The target was ribonuclease VapC from Sphingomonadales.

Target sequence: MADALLDTSVLIAFALGEAHNVDENTLLSGAAVSTVSLAELRSVLLQKNVDAEDIDATIQDFNLEVLPFGAAESQVAGNLIPVARPLGIGLGDCACIATGIVTGLPVWTADRDWVKLDVPTQIHLIR

Starting nanobody, numbered sequentially along the chain: QVQLQESGGGLVQAGGSLRLSCAASGYTGTIRFMGWYRQAPGKEREFVAAIYSSGSTLYADSVKGRFTISRDNAKNTVYLQMNSLKPEDTAVYYCAAKILESGRPYMYWGQGTQVTVSS

Structure prediction before any mutation:
């Protein structure tokens, strides 16, 4: 069973060596990711011209539990939009947060605005 | 013990060129990528360039077209050729490597080398 849900921005920070205040392997141990966040990560790295083979290796090295974005998550994500959008928190971000709510997992992000949301799961920052 | 040894930093006039080197040693796993990061005074460390095991290269937008990363596989050494240098490129440049050891990815850092670009 996973211990934490990692947002796209966390995985980007680890993939590109961005500054953070956590131990990467401790956080990755027992971590999960939403299928939406994986799609976003791949899209960002492809846009940066990282070869698909290197993207695949990077994701494999994270060794994450992959959680599907399904009907329950979609309802929760949609309900978050009215309070999330004014904070600049888009639908993809809401999909990650909703997955955390549905699964009961604490959510980790690099986006400071997420801590402003009043949601029934814990939101932690990596920096 | 993994070691990343940088060399090639120094003082250069704007418009000039400099070549940084970084040799990796003491690792037991598979290097996924090696790269360069920089930190200017009062700023956060930022990504500059990386080369993946496949040979794919990645550059920050601020250095595209001016910097070139390359690798000598026989020596496990990466190079950063920095052309058309600007005062805003002044920073400590760090070599870094992402290495898969015992199935886990670790990020390793060199001690850094100062690059100073005068106008």
């Amino acid at each position: 069973m996973a211990d934490a849900l990692l947002d796209t921005s966390v995985l980007i920070a680890f993939a590109l060596g961005e500054a953070h205040n956590v131990d990467e392997n401790t956080l990755l141990s027992g971590a999960a990711v939403s299928t939406v966040s994986l799609a976003e990560l791949r899209s960002v790295l492809l846009q940066k011209n990282v070869d698909a083979e290197d993207i695949d290796a990077t994701i494999q090295d994270f060794n994450l539990e992959v959680l599907p974005f399904g009907a329950a998550e979609s309802q929760v994500a949609g309900n978050l939009i009215p309070v999330a959008r004014p904070l600049g928190i888009g639908l993809g971000d809401c999909a990650c947060i909703a997955t955390g709510i549905v699964t009961g997992l604490p959510v980790w992000t690099a986006d400071r605005d997420w801590v402003k949301l009043d949601v029934p799961t814990q939101i932690h920052l990596i920096r | 013990q993994v070691q990343l040894q940088e060399s090639g930093g120094g003082l250069v006039q704007a418009g000039g060129s400099l070549r940084l080197s970084c040799a990796a040693s003491g690792y037991t796993g598979t290097i996924r990528f090696m790269g360069w990061y920089r930190q200017a005074p009062g700023k956060e460390r930022e990504f500059v360039a990386a080369i993946y095991s496949s040979g794919s290269t990645l550059y920050a937008d601020s250095v595209k077209g001016r910097f070139t990363i390359s690798r000598d596989n026989a020596k496990n050494t990466v190079y950063l050729q920095m052309n058309s240098l600007k005062p805003e490129d002044t920073a400590v440049y760090y070599c870094a490597a992402k290495i898969l050891e015992s199935g886990r990815p670790y990020m390793y850092w060199g001690q850094g080398t100062q690059v100073t670009v005068s106008s």

All structures and binding changes described here were predicted computationally rather than measured.

## Trial 1: Y52→F

Y52, in the binder's CDR2, rested against target V50 and D54, and Y52→F removed its hydroxyl. The predicted result was a gain in binding over the starting design. F52 kept the same partners, while the backbone of binder S54 gained a hydrogen bond to target D54, binder L58 reached target L16, and binder L100 lost contact with target D61. A purely nonpolar ring probably suited the surface around the target valine better. This variant became the parent, the best design so far and the basis for further mutation.

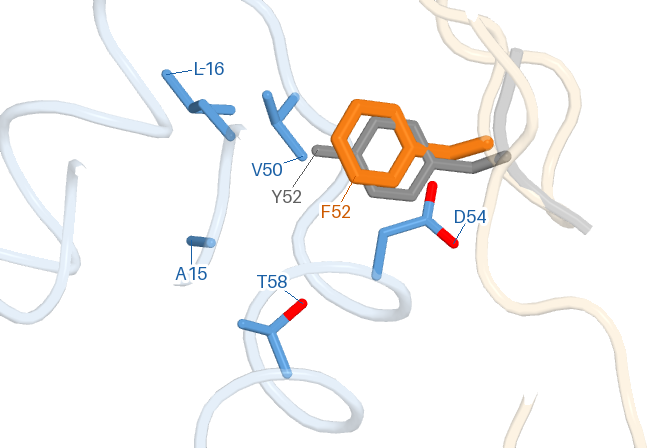
Y52→F near target L16, V50 and D54, with the old side chain in gray, the new one in orange and target residues in blue. Only one of the repeated predictions is pictured each time, with dashes for its possible hydrogen bonds; the text follows the consensus of the predictions, so the two can differ.

## Trial 2: F33→V

F33→V put a small, branched side chain in place of a CDR1 ring that only grazed target A15. Owing to this mutation, the modelled complex weakened, and the parent was retained. V33 made no lasting contact with the target. Binder L58 lost target L16, although binder S56 and L100 gained contacts with target V50 and D61, respectively. The ring may have mattered more for supporting neighbouring binder residues than for touching the target.

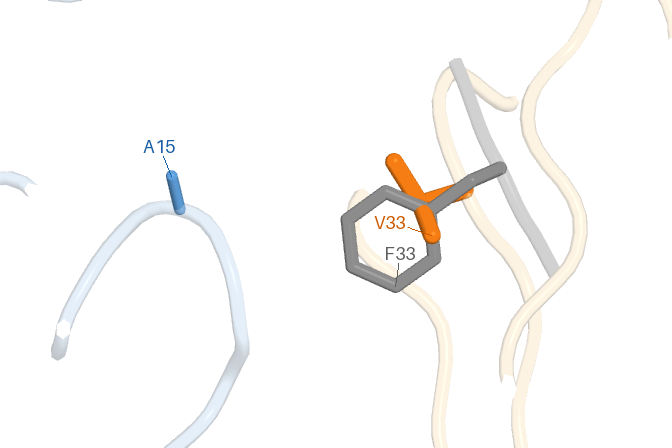
F33→V beside target A15.

## Trial 3: S54→G

Binder S54, in CDR2, hydrogen-bonded to target D54 through both its backbone and its side chain. S54→G amounted to a predicted upgrade in binding and was carried forward. G54 kept the backbone bond, while binder S56 gained its own backbone bond to target D54 and a contact with target V50. Binder R32 gained packing against target D61 as binder P105 lost it, and binder S53 lost a hydrogen bond to target D54. Glycine's conformational freedom may have let the loop fit more closely around the aspartate, outweighing the lost bonds.

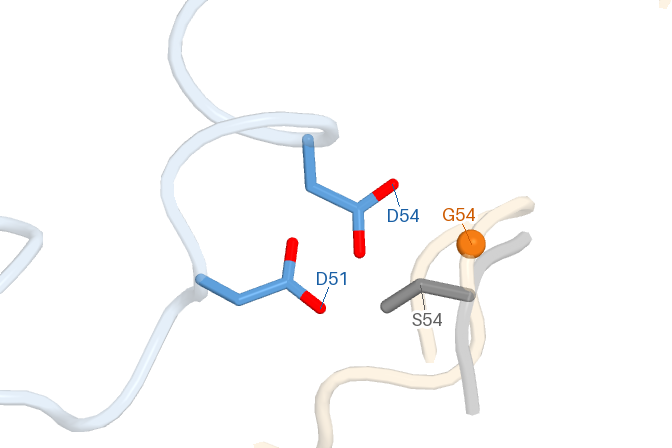
S54→G with target D51 and D54.

## Trial 4: F52→N

F52→N exchanged the CDR2 ring lying against target V50 and D54 for a small polar amide. On the computed evidence, this was a large loss for binding, and the parent stood. The variant could not be placed reliably on the target, so its contacts were unknown. Asparagine presumably lacked the size and nonpolar surface to cover the patch beneath the ring.

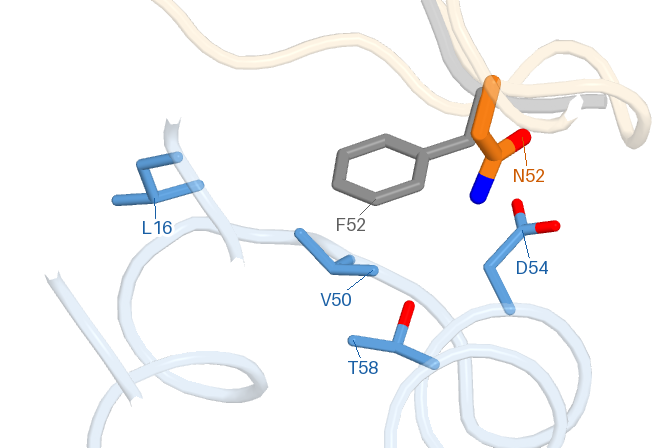
F52→N laid onto the parent's pose, near target L16, V50, D54 and T58.

## Trial 5: R32→Y/K98→V

R32→Y/K98→V removed two positive charges from the binder. R32 in CDR1 formed a salt bridge with target D61, while K98 in CDR3 formed one with target E24 and hydrogen-bonded to the backbone of target F14. The pair was expected to weaken binding greatly and was not kept. No dependable binding arrangement emerged. Lost pairing with the target's acidic residues was a plausible cause, but the effects of the two mutations could not be separated.

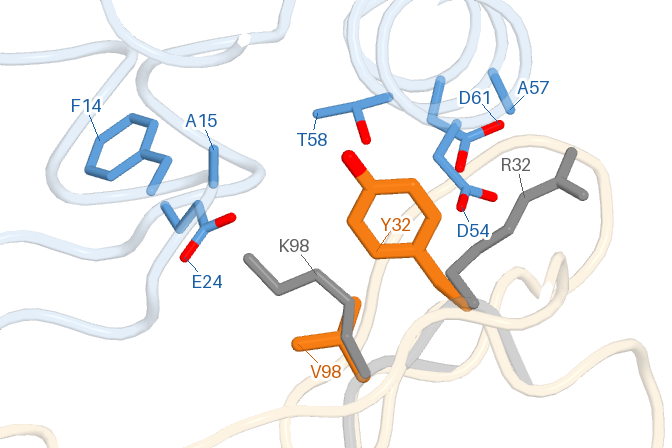
R32→Y/K98→V laid onto the parent's pose, with target residues including F14, E24 and D61.

## Trial 6: F33→Y

F33→Y added a hydroxyl to the CDR1 ring that brushed target A15. The variant's predicted binding roughly paralleled that of the parent, which stayed in place. Y33 lay against target A15 and hydrogen-bonded to its backbone, while binder R32 and P105 gained contacts with target A57 and D61, respectively. Keeping the ring apparently preserved what valine had lost, and the new bond may only have repaid the cost of taking the hydroxyl out of water.

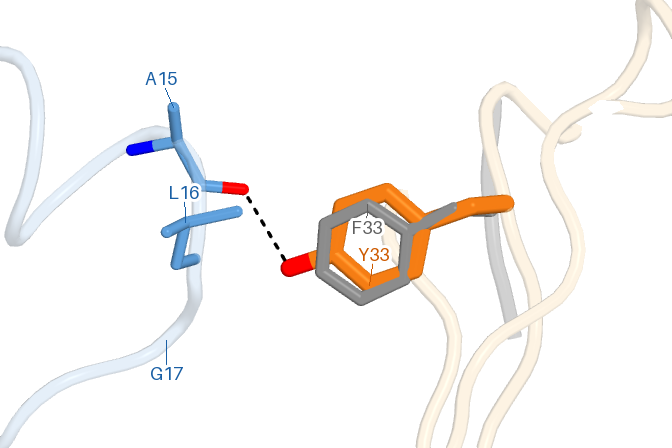
F33→Y beside target A15, L16 and G17.

## Trial 7: F52→L

F52→L replaced the CDR2 ring over target V50 and D54 with a smaller aliphatic group. When binding was modelled, the result was a loss relative to the parent, so F52 remained. L52 still touched both target residues, but the CDR3 contacts shifted. Binder R104 moved from target N25 to L28 and F62, binder P105 lost its backbone hydrogen bond to target N25, and binder L100 left target D61. Hydrophobicity alone seemed insufficient, and the flat ring may have helped to seat the binder as a whole.

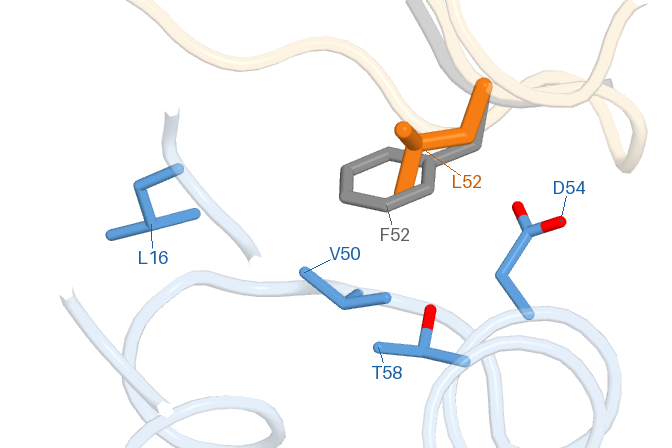
F52→L among target L16, V50, D54 and T58.

## Trial 8: F52→Y

F52→Y restored the original tyrosine where the binder's phenylalanine met target V50 and D54, this time with G54 in the loop. With this mutation the predicted complex weakened, and the parent was unchanged. Y52 hydrogen-bonded to the backbone of target A15 and still touched target D54, but no longer V50. Satisfying the hydroxyl may have drawn the ring away from a more useful nonpolar contact. The preference for phenylalanine agreed with the first trial.

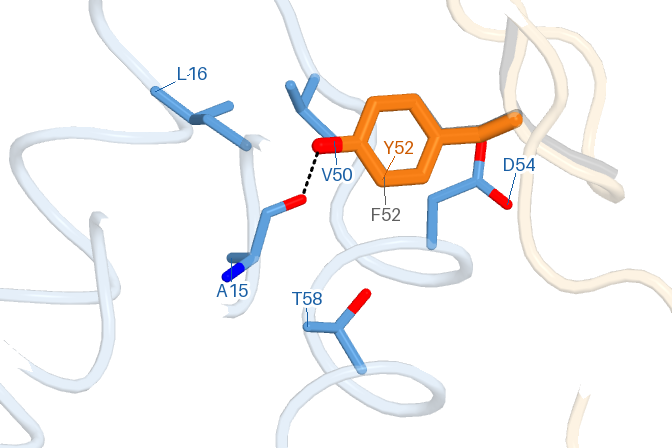
F52→Y with target residues including A15, V50 and D54.

## Trial 9: S56→K

Binder S56, in CDR2, sat against target V50 and D54 and formed a hydrogen-bond network with target D51 and D54, involving both side chains and backbone. S56→K was a steep downgrade in predicted binding and was set aside. No reliable model of the complex was obtained. Although a positive charge might seem suited to the nearby aspartates, lysine was probably too long for the site and unable to reproduce serine's short-range bonds.

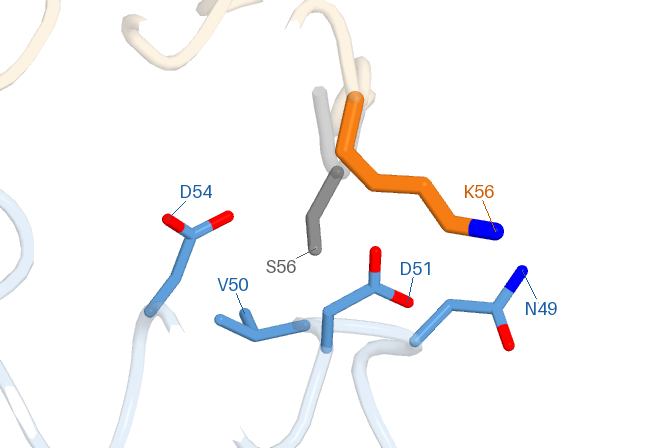
S56→K near target N49, V50, D51 and D54.

## Trial 10: G54→I

G54→I introduced a bulky, branched side chain at a CDR2 position that had engaged target D54 through a backbone hydrogen bond alone. By the predictions, this was a loss for binding, and glycine was retained. I54 kept the bond and added packing against target E53 and D54. That extra contact placed a hydrophobic group beside acidic residues, which was probably unfavourable, and isoleucine may also have restricted the loop's conformation.

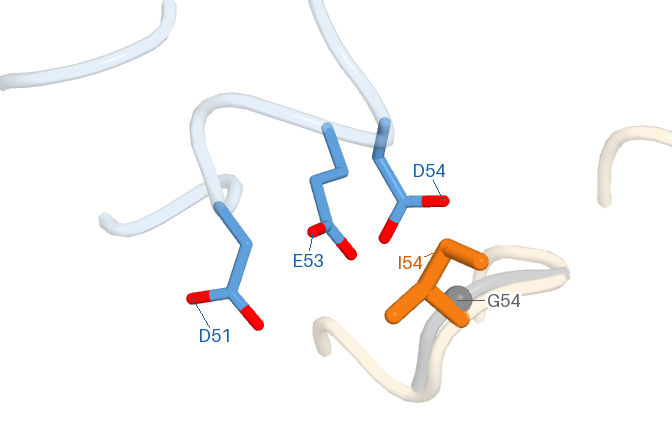
G54→I with target D51, E53 and D54.

## Trial 11: F52→R

F52→R put a long, positively charged side chain where the CDR2 ring contacted target V50 and D54. It was expected to weaken binding sharply and was not adopted. The variant had no trustworthy placement from which to read contacts. Any attraction to target D54 apparently failed to make up for losing the ring and bringing a charge against a partly nonpolar surface.

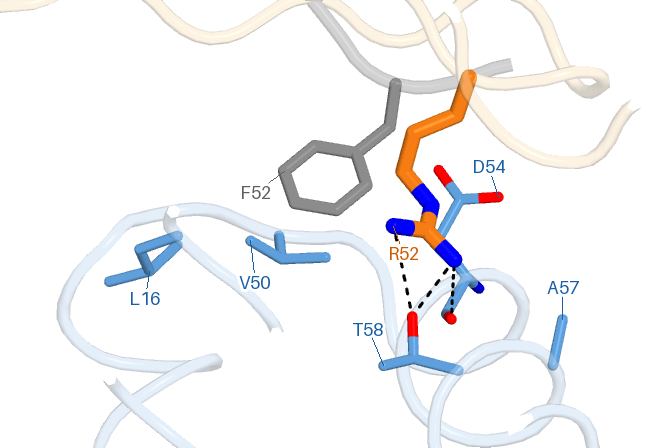
F52→R among target L16, V50, D54, A57 and T58.

## Trial 12: F52→H

F52→H substituted a smaller, more polar ring for the binder's phenylalanine against target V50 and D54. The variant underperformed the parent in predicted binding and was dropped. H52 retained contact with target D54 but lost V50. Together with the leucine result, this suggested that the position needed a side chain that was both aromatic and nonpolar.

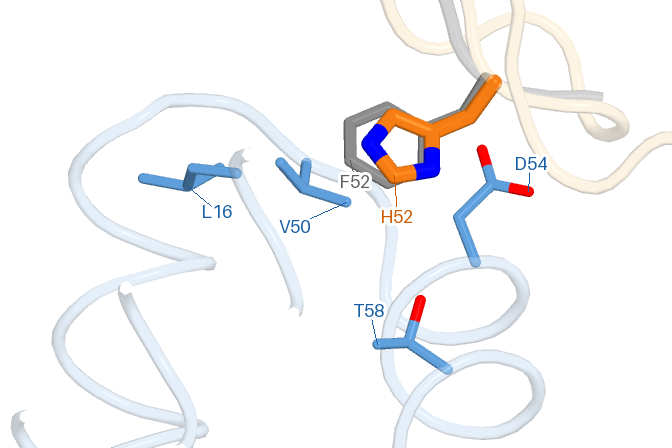
F52→H near target L16, V50, D54 and T58.

## Trial 13: T57→I/E101→L

T57→I/E101→L made two peripheral binder positions hydrophobic. T57 in CDR2 only skimmed target K48 and N49, and E101 in CDR3 had no persistent target contact. The computed result was a gain in binding over the parent, and both mutations were carried forward.

I57 made only marginal contact with target N49, and L101 still had no stable partner. Elsewhere, binder L58 exchanged target L16 for V50, binder R32 reached target A57, and binder P105 regained target D61. The mutated residues' own contacts did not explain the gain. Removing a negative charge may have helped against an acidic target surface, or the loops may have shifted, but neither mutation could be credited alone.

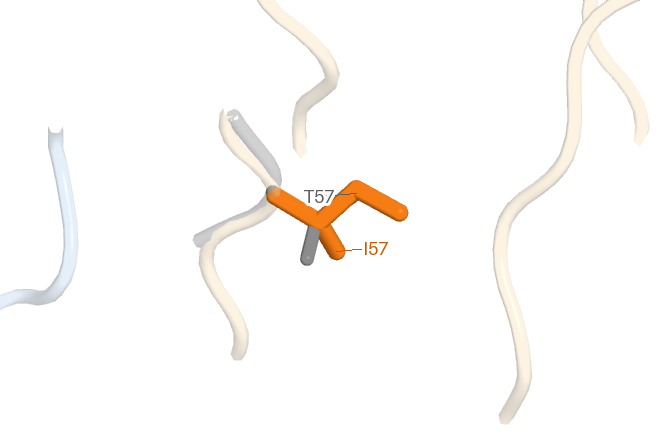
T57→I, with no target residue close enough to be drawn.

## Trial 14: S56→L

S56→L removed the CDR2 hydroxyl that lay beside target V50 and hydrogen-bonded to target D51 and D54. As a result, the modelled complex weakened greatly, and serine was kept. The variant's position on the target was too uncertain to assign contacts. Since charged lysine and nonpolar leucine fared similarly, the likely problem was what they shared: greater bulk and no hydroxyl to offer the aspartates.

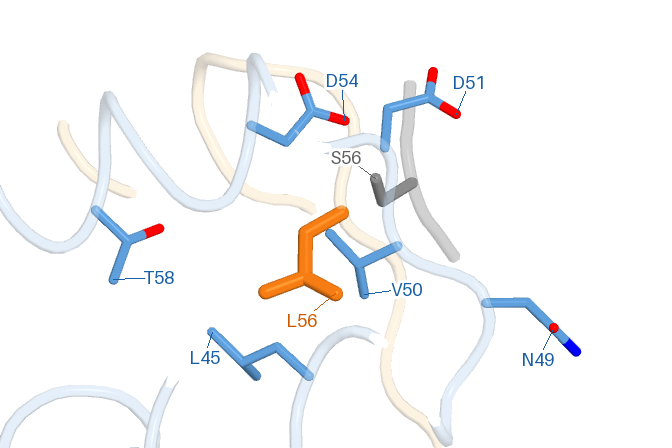
S56→L with target residues including V50, D51 and D54.

## Trial 15: F33→R

F33→R placed a flexible, charged side chain in CDR1, where the parent's ring lightly touched target A15, L16 and G17. It counted as a downgrade in predicted binding and was not retained. R33 hydrogen-bonded to the backbone of target A15 and lay against target L16, while binder R104 gained a hydrogen bond to the backbone of target N25. With valine also unfavourable and tyrosine neutral, an aromatic ring seemed to matter more here than added contacts.

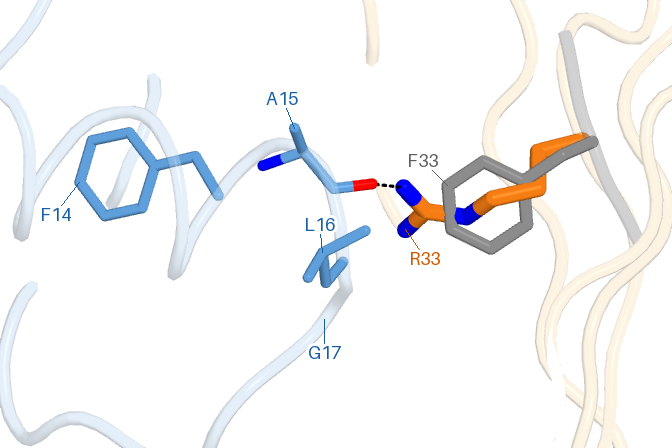
F33→R beside target F14, A15, L16 and G17.

## The final design and the target's preferences

The best design carried Y52→F/S54→G/T57→I/E101→L. It was predicted to bind far better than the starting nanobody, and its interface was modelled with confidence.

Final sequence: QVQLQESGGGLVQAGGSLRLSCAASGYTGTIRFMGWYRQAPGKEREFVAAIFSGGSILYADSVKGRFTISRDNAKNTVYLQMNSLKPEDTAVYYCAAKILLSGRPYMYWGQGTQVTVSS

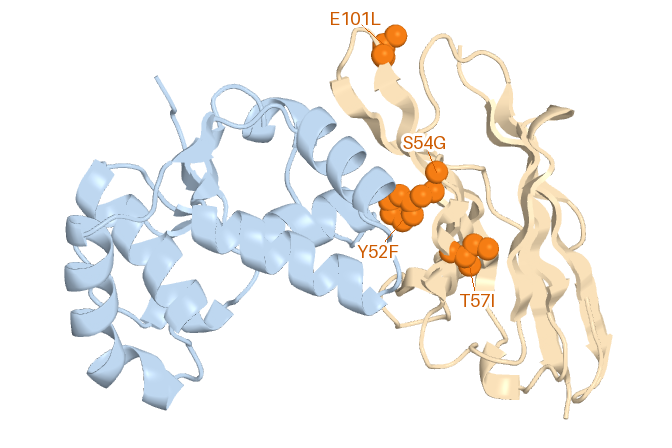
The whole final complex, with the target in pale blue, the binder in pale orange and the side chains that differ from the start as orange spheres.

The predictions favoured a CDR2 fitted closely to target V50, D51 and D54. At binder position 52, phenylalanine was preferred to tyrosine, leucine and histidine, and strongly preferred to asparagine and arginine. Glycine was the best residue tried at binder position 54, where the backbone supplied the hydrogen bond. Binder position 56 favoured the small hydroxyl side chain of serine, bonded to the target's aspartates.

Beyond CDR2, the modelled interface included salt bridges from binder R32 to target D61 and from binder K98 to target E24, although these charges were only tested together. The binder's framework residues Y37 and R45 hydrogen-bonded to the backbone of target L16 and G17, respectively, and its CDR3 residues L100 and R104 to Y106 covered target D61 and N25. None of these framework or covering residues was varied. Binder position 33 favoured phenylalanine or tyrosine, and binder I57 and L101 were favoured as a pair, for uncertain reasons.

The predictions argued against bulk at binder positions 54 and 56, polarity or charge at 52, loss of the ring at 33 or 52, and removal of R32 and K98 together. Added hydrogen bonds or packing did not by themselves improve predicted binding, which appeared to depend more on the size and shape of each side chain.